Antibody mutations against a luciferase domain-containing protein

The surface this antibody Fv covers is a largely helical face of a luciferase domain-containing protein from Bacillales, where acidic and basic side chains mingle with hydrophobic ones.

Target sequence: MKQSKRDFLMEQLLLWPGVTVQPHRFGGDEFVLDGKEIGHLHGDHLVDLMLTKPVRDRVVEAGLASPHHIYPDSGWVSVYLKTTEDVKQAIELLRMNYERIEKSRKA

Starting design: VH: QVQLQQWGAGLLKPSETLSLTCAVYGGSLRNGYWSWIRQPPGKGLEWIGEILYTGTTNYNPSLKSRVTMSVDTSKNQFSLKVSSVTAADTAVYFCARRTEELGGMDVWGKGTTVTVSS VL: QSVLTQPPSASGTPGQRVSISCSGSSSQFSARLVWWYQQLPGTAPKLLIFFGNNRPSGVPDRFSGSKSGTSASLAISGLRSEDEADYYCAALDTTVSPRVFGTGTKVTVL

Computed backbone of the complex, before any changes:
């Protein structure tokens, strides 16, 4: 492929106003808005993000993401990046968190 | 519950500027993405764009050159302007709220009919 | 611009099940997020289904959605006269990031 899934995802999120990237504590890339984590990317294969519990339940029930292996009853969800469609799905879930944070910003 | 009331001039001549306003009751502009959608007579829905209370906008690329949205946080209102109208802009115009939790527009105004004379 | 394709009409008698398809390009269905709106005659649209098969409060469970490949579907089971309306699907176009609607389906109850 011409571009890795990681590089494509990084490029897309960095277009979002205010998004920065920093090293994630357990490896990989953490996306941040206003000091709050949007989600994080492990290598080229996995995105984890924390949703509110009601949204997480809806997302998991709809088959849009997997429960987190270690914290299956939490707001954490996982998107495994096997296909281009999976990458786009991860971006749209990350967008939900971006919008939640963006909406809560001070004017 | 959140309710939307919308108003504006319904009859325009070609080249005029369409101007519509939507007021938010029972909630705050801070609690959503505020959208405009139009529907030509007998046709489907077309998303025009949305605005956040901060003034950040996202417009339909096909309309972007003629569209301006604004907010007035002191009045809890948001507005749409479409410049250089033609008969193709004749439609019912709706305002709506979108939230990230639903991703869709869950609260809608009743619509304002705008007719551009030929 | 890309548009989501729906059949122009569908019909059934009370109690029947009616299904409405919604299809688009891979850019429109690059994510599994699909919305459905109901528009009763002379009214504004109402959100009916979000995220493929979730229902807002107050929407009866006889409305359900699904997605398979590049197609999504709305099903109305136990069709009632009050279900006579236009139905629109919607999705995101991730390459342009606007919201796109389907062409609409008029459901007639006979």
């Amino acid at each position: 492929m011409k571009q890795s899934k990681r590089d494509f995802l990084m490029e897309q999120l960095l277009l979002w106003p205010g998004v920065t990237v920093q090293p994630h504590r357990f490896g990989g890339d953490e996306f941040v808005l206003d000091g709050k984590e949007i989600g994080h990317l492990h290598g080229d294969h996995l995105v984890d993000l924390m949703l509110t519990k009601p949204v997480r339940d809806r997302v998991v029930e709809a088959g849009l993401a997997s429960p987190h292996h270690i914290y299956p009853d939490s707001g954490w969800v996982s998107v495994y990046l096997k296909t281009t469609e999976d990458v786009k799905q991860a971006i749209e879930l990350l967008r939900m968190n971006y919008e939640r944070i963006e909406k809560s910003r001070k004017a | 519950q959140v309710q939307l009331q919308q108003w504006g001039a319904g009859l325009l001549k070609p080249s005029e500027t369409l101007s519509l306003t939507c007021a938010v009751y029972g909630g705050s502009l801070r609690n959503g993405y505020w959208s405009w959608i139009r529907q030509p007579p007998g046709k489907g829905l077309e998303w025009i764009g949305e605005i956040l209370y901060t003034g950040t906008t996202n417009y339909n690329p096909s309309l972007k050159s003629r569209v301006t949205m604004s907010v007035d946080t002191s009045k809890n209102q948001f507005s749409l302007k479409v410049s250089s109208v033609t008969a193709a802009d004749t439609a019912v115009y709706f305002c709506a709220r979108r939230t990230e939790e639903l991703g869709g527009m869950d609260v809608w105004g009743k619509g304002t009919t705008v007719t551009v004379s030929s | 611009q890309s548009v989501l394709t729906q059949p122009p009409s569908a019909s059934g008698t009370p109690g029947q099940r009616v299904s409405i398809s919604c299809s688009g390009s891979s850019s429109q269905f690059s994510a599994r997020l699909v919305w459905w709106y109901q528009q009763l005659p002379g009214t504004a649209p109402k959100l009916l289904i979000f995220f493929g098969n979730n229902r807002p409060s107050g929407v009866p469970d006889r409305f359900s959605g699904s997605k398979s490949g590049t197609s999504a579907s709305l099903a109305i089971s136990g069709l009632r006269s009050e279900d006579e309306a236009d139905y629109y699907c919607a999705a995101l176009d991730t390459t342009v990031s606007p919201r796109v609607f389907g062409t609409g389906t008029k459901v007639t109850v006979l």

Every structure and outcome here is a model's prediction, and none has been measured. Binder residues are marked HC (heavy chain) or LC (light chain), and unmarked residues belong to the target. Numbering is sequential along each chain. Each step is compared with the working design, the best so far, and only improvements carry forward.

Problem: Is this binder improved by mutating HC tyrosine 33 to phenylalanine, HC glutamate 101 to aspartate, LC serine 30 to arginine and LC phenylalanine 50 to arginine?

Solution: It appears not; predicted binding worsens. Lacking a hydroxyl, HC Phe33 loses the hydrogen bonds to Glu102 and the Glu99 backbone. HC Asp101 gains a salt bridge to Arg58, but LC Arg50 puts a like charge beside that arginine, where a ring used to rest. Either cost could outweigh the gain.

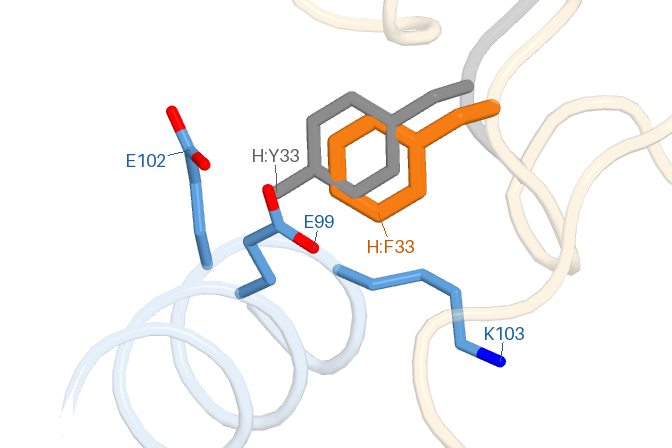
HC tyrosine 33 (gray) to phenylalanine (orange), with target Glu99, Glu102 and Lys103 in blue. Only one of the repeated predictions is pictured each time, with dashes for its possible hydrogen bonds; the text goes by what most predictions agree on, which may be fewer bonds.

Problem: I'm curious: does HC tyrosine 53 to histidine leave the target bound more firmly?

Solution: Yes, more firmly in the prediction, and this becomes the working design. The smaller ring keeps the hydrogen bond to the Arg105 backbone, adds one to the Lys103 backbone and lies against Ala107, suggesting a closer fit to the target's tail.

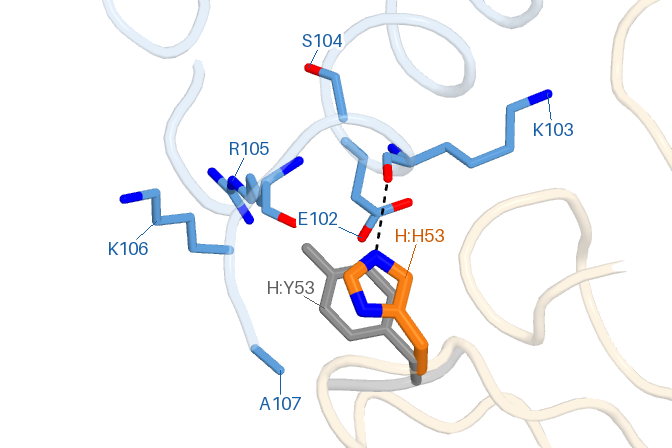
HC tyrosine 53 to histidine, beside target Glu102 through Ala107.

Problem: Do HC arginine 30 to glutamine and LC arginine 32 to asparagine confer improved recognition of the target?

Solution: No, predicted recognition worsens. LC Asn32 hydrogen-bonds to Gln89 but cannot replace the arginine's salt bridge to Asp86. HC position 30 is peripheral in either form. The binder also shifts, separating HC Glu100 from its partner Lys103, so lost charge pairing is a plausible cause.

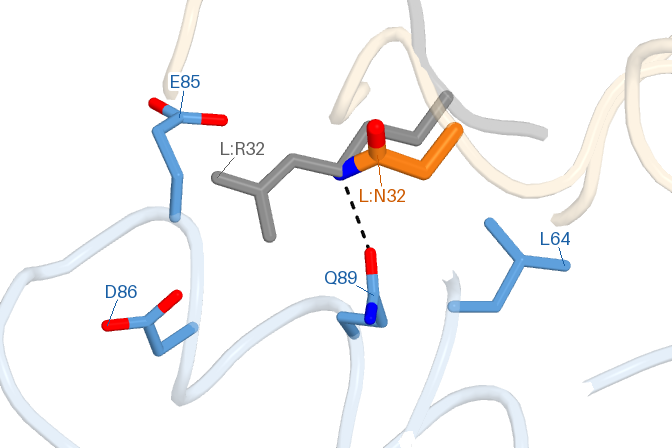
LC arginine 32 to asparagine, with target Leu64, Glu85, Asp86 and Gln89.

Problem: Is complex formation favoured or disfavoured by HC threonine 54 to serine?

Solution: Strongly disfavoured, the model predicts. Threonine only grazes Arg105, Lys106 and Ala107, and serine, a methyl group smaller, grazes just Ala107. Such faint contacts do not explain so large a drop.

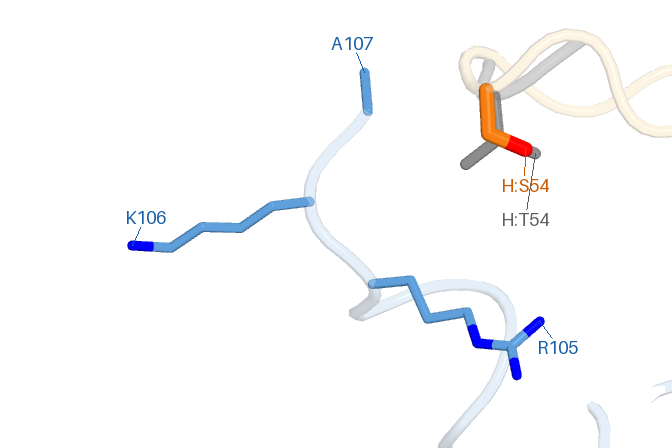
HC threonine 54 to serine, with target Arg105, Lys106 and Ala107.

Problem: Is this binder improved by HC asparagine 31 to aspartate together with HC leucine 52 to methionine?

Solution: It appears so; predicted binding improves, and both carry forward. HC Met52 covers Glu102 and Lys103 as leucine does, while HC Asp31 stays at the fringe of Lys103, perhaps attracting its charge. As the binder shifts, HC Arg30 and HC Tyr33 gain hydrogen bonds to Lys103 and the Arg100 backbone respectively. HC His53 loses its backbone bonds and HC Tyr33 its bond to Glu102. Neither mutation can be credited alone.

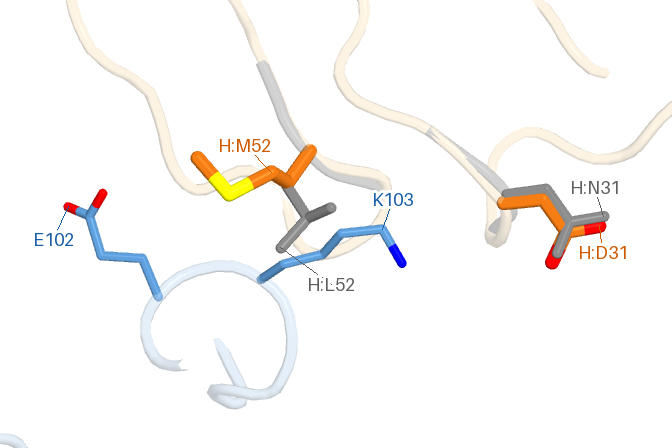
HC leucine 52 to methionine and HC asparagine 31 to aspartate near target Glu102 and Lys103, with the old binder laid onto the new pose.

Problem: I would appreciate your insight: does LC phenylalanine 29 to asparagine give a firmer hold than the working design has?

Solution: No, the predicted hold is about as firm, and phenylalanine stays. Both side chains only skirt Lys88 and Glu92. Elsewhere, new hydrogen bonds to Arg58 may offset those lost to Gln12 and Trp16.

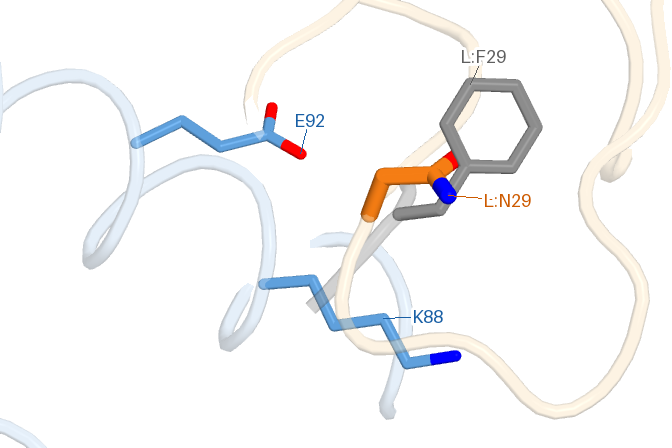
LC phenylalanine 29 to asparagine, with target Lys88 and Glu92.

Problem: Does recognition improve with HC methionine 52 to leucine, HC threonine 54 to serine, LC glutamine 28 to leucine and LC asparagine 54 to arginine?

Solution: Yes, modelled recognition improves, and all four enter the working design. LC Leu28 gives up a hydrogen bond to Gln12 and contact with Ile91 to nestle against Phe8 and Gln12. LC Arg54 reaches further than asparagine, lying along Glu61 and Ala62 and forming a salt bridge with Glu61. HC Leu52 keeps the same partners, and HC Ser54 trades a backbone hydrogen bond for packing at Arg105. That serine fares badly on its own earlier, so either its setting now differs or the other mutations compensate.

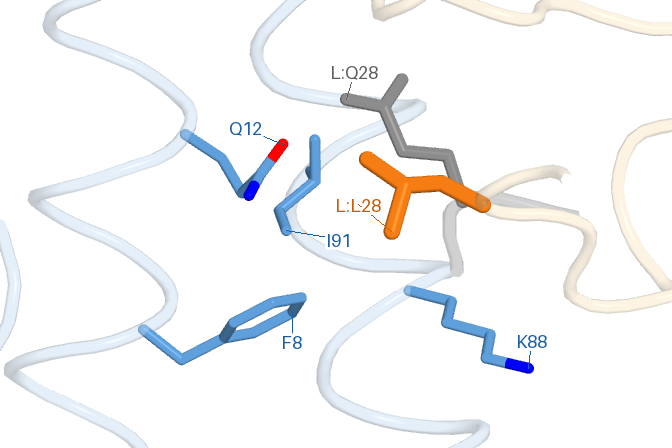
LC glutamine 28 to leucine, with target Phe8, Gln12, Lys88 and Ile91.

Problem: Is complex formation favoured or disfavoured by LC leucine 33 to glycine?

Solution: Heavily disfavoured, as computed. Leucine sits against Glu92 and Met96, whereas glycine offers only a hydrogen bond from its backbone to Glu92, and the binder shifts. Removing the side chain probably leaves a gap and loosens the loop.

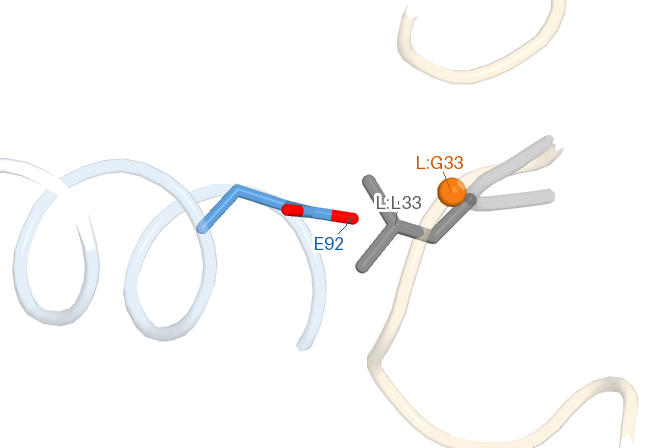
LC leucine 33 to glycine near target Glu92, with the old binder laid onto the new pose.

Problem: Is this binder improved by HC tyrosine 33 to lysine, HC threonine 56 to tryptophan, LC serine 30 to tyrosine and LC proline 98 to glutamate?

Solution: It appears not; predicted binding is far worse. The antibody docks differently: HC position 33 leaves Glu99, Arg100 and Lys103 for Pro17, and LC position 30 leaves Glu92 for Arg6, Met10 and Leu14. HC Trp56 still reaches Glu102, while LC Glu98 finds no lasting partner. Losing hydrogen-bonding anchors on both chains may undo the original arrangement.

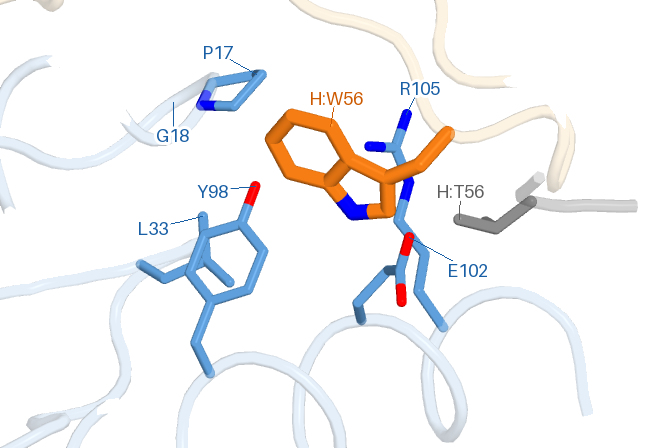
HC threonine 56 to tryptophan, with target Pro17, Leu33, Glu102 and Arg105.

Problem: I wonder, do HC glutamate 100 to serine and LC serine 30 to aspartate leave the target bound more firmly?

Solution: No, far less firmly in the model. HC Ser100 hydrogen-bonds to Glu99 but forfeits the Lys103 salt bridge and the packing against Arg100 and Lys103. LC Asp30 loses serine's hydrogen bonds to Glu92, which likely repels it, and the binder shifts.

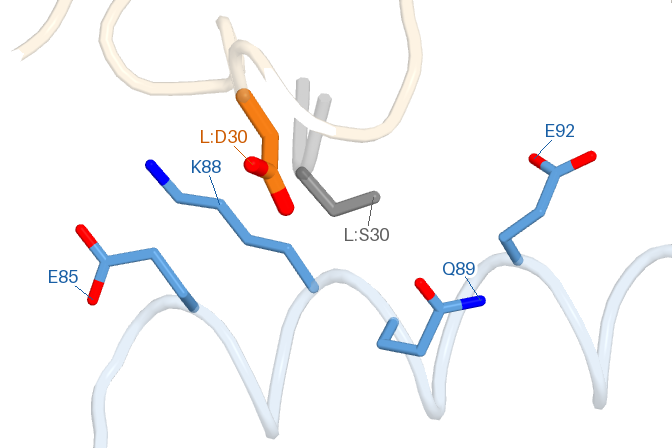
LC serine 30 to aspartate, with target Glu85, Lys88, Gln89 and Glu92.

Problem: Does LC phenylalanine 50 to glutamate confer improved recognition?

Solution: No, predicted recognition worsens sharply. This framework position exchanges ring packing against Arg58 for a salt bridge with it, while LC Leu33 loses Met96 and LC Asn53 loses its bond to the Ala62 backbone. The charge pair may not repay the cost of stripping water from glutamate and removing the ring.

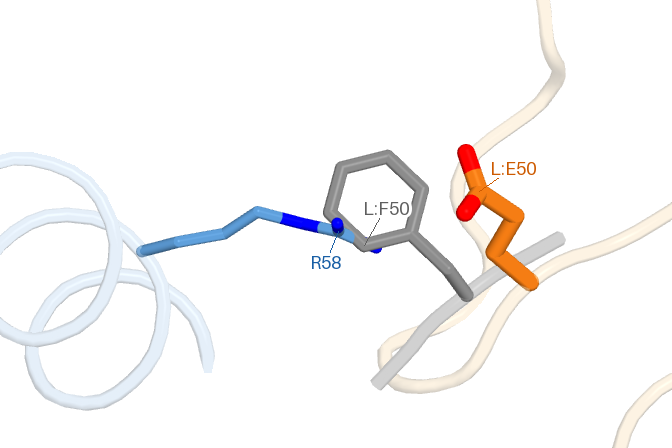
LC phenylalanine 50 to glutamate, with target Arg58.

Problem: Is complex formation favoured or disfavoured by HC threonine 56 to isoleucine with LC arginine 99 to tyrosine?

Solution: Disfavoured, by prediction. Tyrosine gives up the arginine's salt bridge to Glu99 and makes no stable contact in return, while HC position 56 moves from Glu102 to Lys103. HC Tyr33 also loses its bonds to the target backbone, so a weaker grip around Glu99 may be responsible.

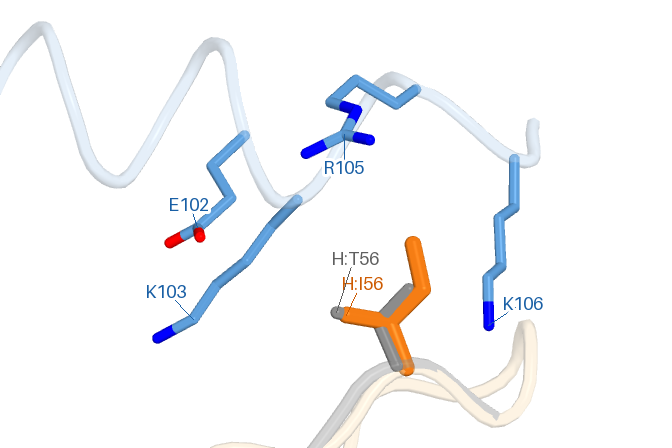
HC threonine 56 to isoleucine near target Glu102, Lys103, Arg105 and Lys106, with the old binder laid onto the new pose.

Problem: Is this binder improved by HC glutamate 100 to glutamine?

Solution: It appears not; predicted binding hardly changes, and glutamate stays. Glutamine still leans on Arg100 but lets go of Lys103. That salt bridge thus seems dispensable, which suggests that the earlier drop with HC Ser100 owes more to lost packing or to the accompanying LC Asp30.

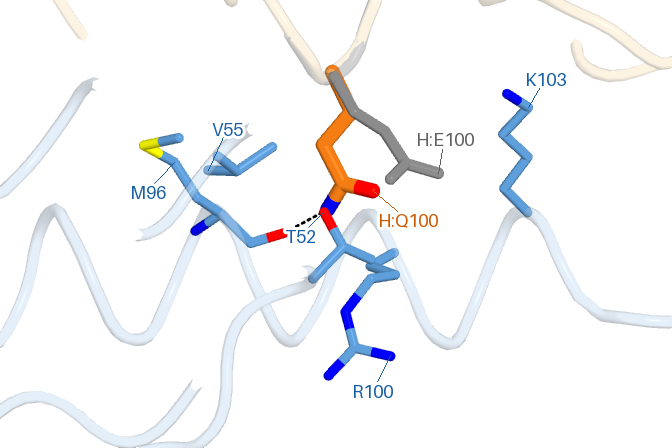
HC glutamate 100 to glutamine, with target Met96, Arg100 and Lys103.

Problem: I'm curious: is the target held more firmly after HC glutamate 101 to tyrosine and LC leucine 28 to valine?

Solution: No, less firmly, as modelled. HC position 101 remains marginal to Val55 and Arg58. The shorter LC Val28 keeps Gln12 but falls short of Phe8, and nearby LC Ser30 loses a hydrogen bond to Glu92. The contacts point toward the valine, though it is not tested alone.

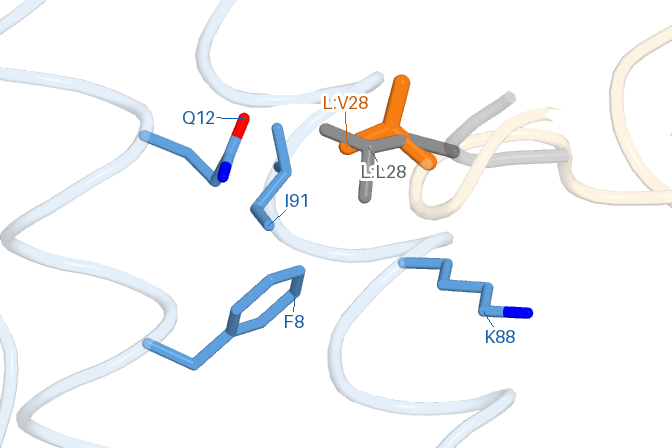
LC leucine 28 to valine, with target Phe8, Gln12, Lys88 and Ile91.

Problem: Do LC leucine 28 to glutamate, LC arginine 32 to lysine, LC arginine 54 to glutamate and LC arginine 99 to asparagine improve recognition?

Solution: No, predicted recognition is far worse. The model cannot place this variant reliably, so its contacts are unknown. The replaced arginines pair with Asp86, Glu61 and Glu99, and making the chain much more negative plausibly works against those acidic partners.

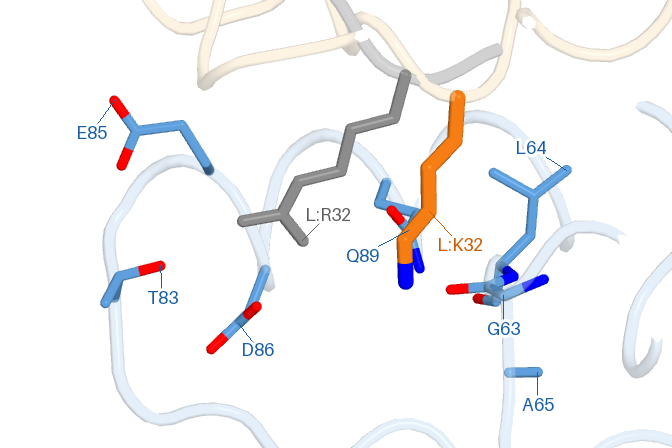
LC arginine 32 to lysine near target Glu85, Asp86 and Gln89, with the variant laid onto the earlier design's pose.

Problem: Is complex formation favoured or disfavoured by LC leucine 28 to arginine, LC arginine 32 to histidine, LC asparagine 53 to aspartate and LC arginine 54 to asparagine?

Solution: Disfavoured, the model indicates. LC Arg28 loses Phe8, and LC Asp53 loses Ala62. LC His32 hydrogen-bonds to Glu85 and Gln89, and LC Asn54 to Arg58, but the salt bridges to Asp86 and Glu61 vanish. The new bonds apparently fail to cover these losses.

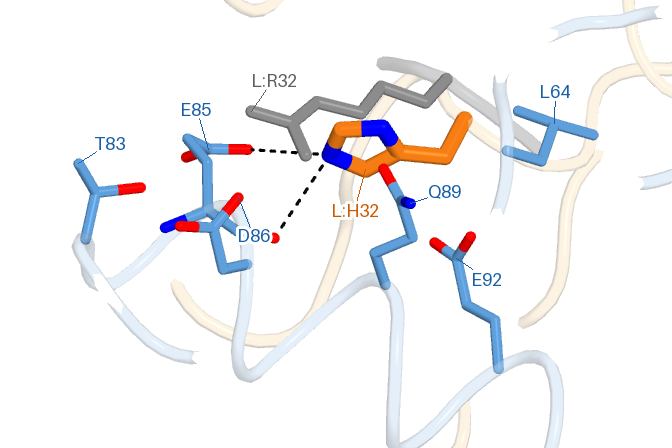
LC arginine 32 to histidine, with target Glu85, Asp86 and Gln89.

The best design overall comes from the seventh step and is predicted to bind far better than the start. It differs by HC Asp31, HC His53, HC Ser54, LC Leu28 and LC Arg54, and its interface is modelled with confidence.

Final design: VH: QVQLQQWGAGLLKPSETLSLTCAVYGGSLRDGYWSWIRQPPGKGLEWIGEILHSGTTNYNPSLKSRVTMSVDTSKNQFSLKVSSVTAADTAVYFCARRTEELGGMDVWGKGTTVTVSS VL: QSVLTQPPSASGTPGQRVSISCSGSSSLFSARLVWWYQQLPGTAPKLLIFFGNRRPSGVPDRFSGSKSGTSASLAISGLRSEDEADYYCAALDTTVSPRVFGTGTKVTVL

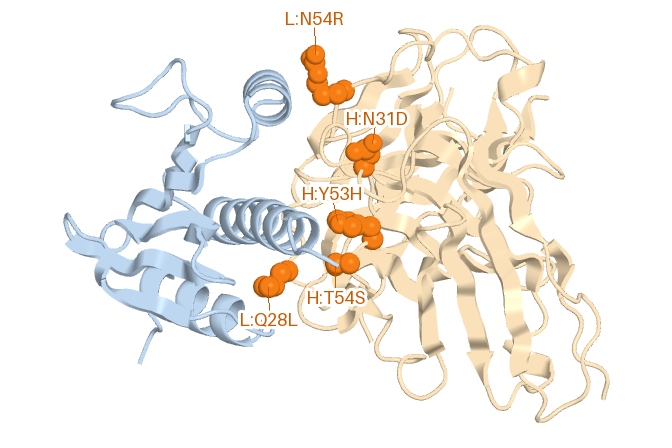
The whole final complex, with the target pale blue, the binder pale orange and side chains that differ from the start as orange spheres.

The predictions favour arginines facing the target's acids: LC Arg32 at Asp86, LC Arg54 at Glu61, and LC Arg99 alongside the untested HC Arg98 at Glu99. They also favour hydrophobic packing, most clearly from LC Leu33 at Glu92 and Met96 and LC Phe50 at Arg58, and probably from LC Leu28 at Phe8. Hydroxyl groups appear to suit HC Tyr33, against the backbone of Glu99 and Arg100, and LC Ser30, against Glu92, although both change only in combination. Histidine outranks tyrosine at HC position 53, and HC position 100 accepts glutamate or glutamine.

The predictions disfavour stripping away packing side chains, placing bulky or charged residues at LC position 30, and making the LC markedly more acidic. Nor do they reward every salt bridge: target Arg58 is better served by an aromatic ring at LC position 50 than by an opposite charge.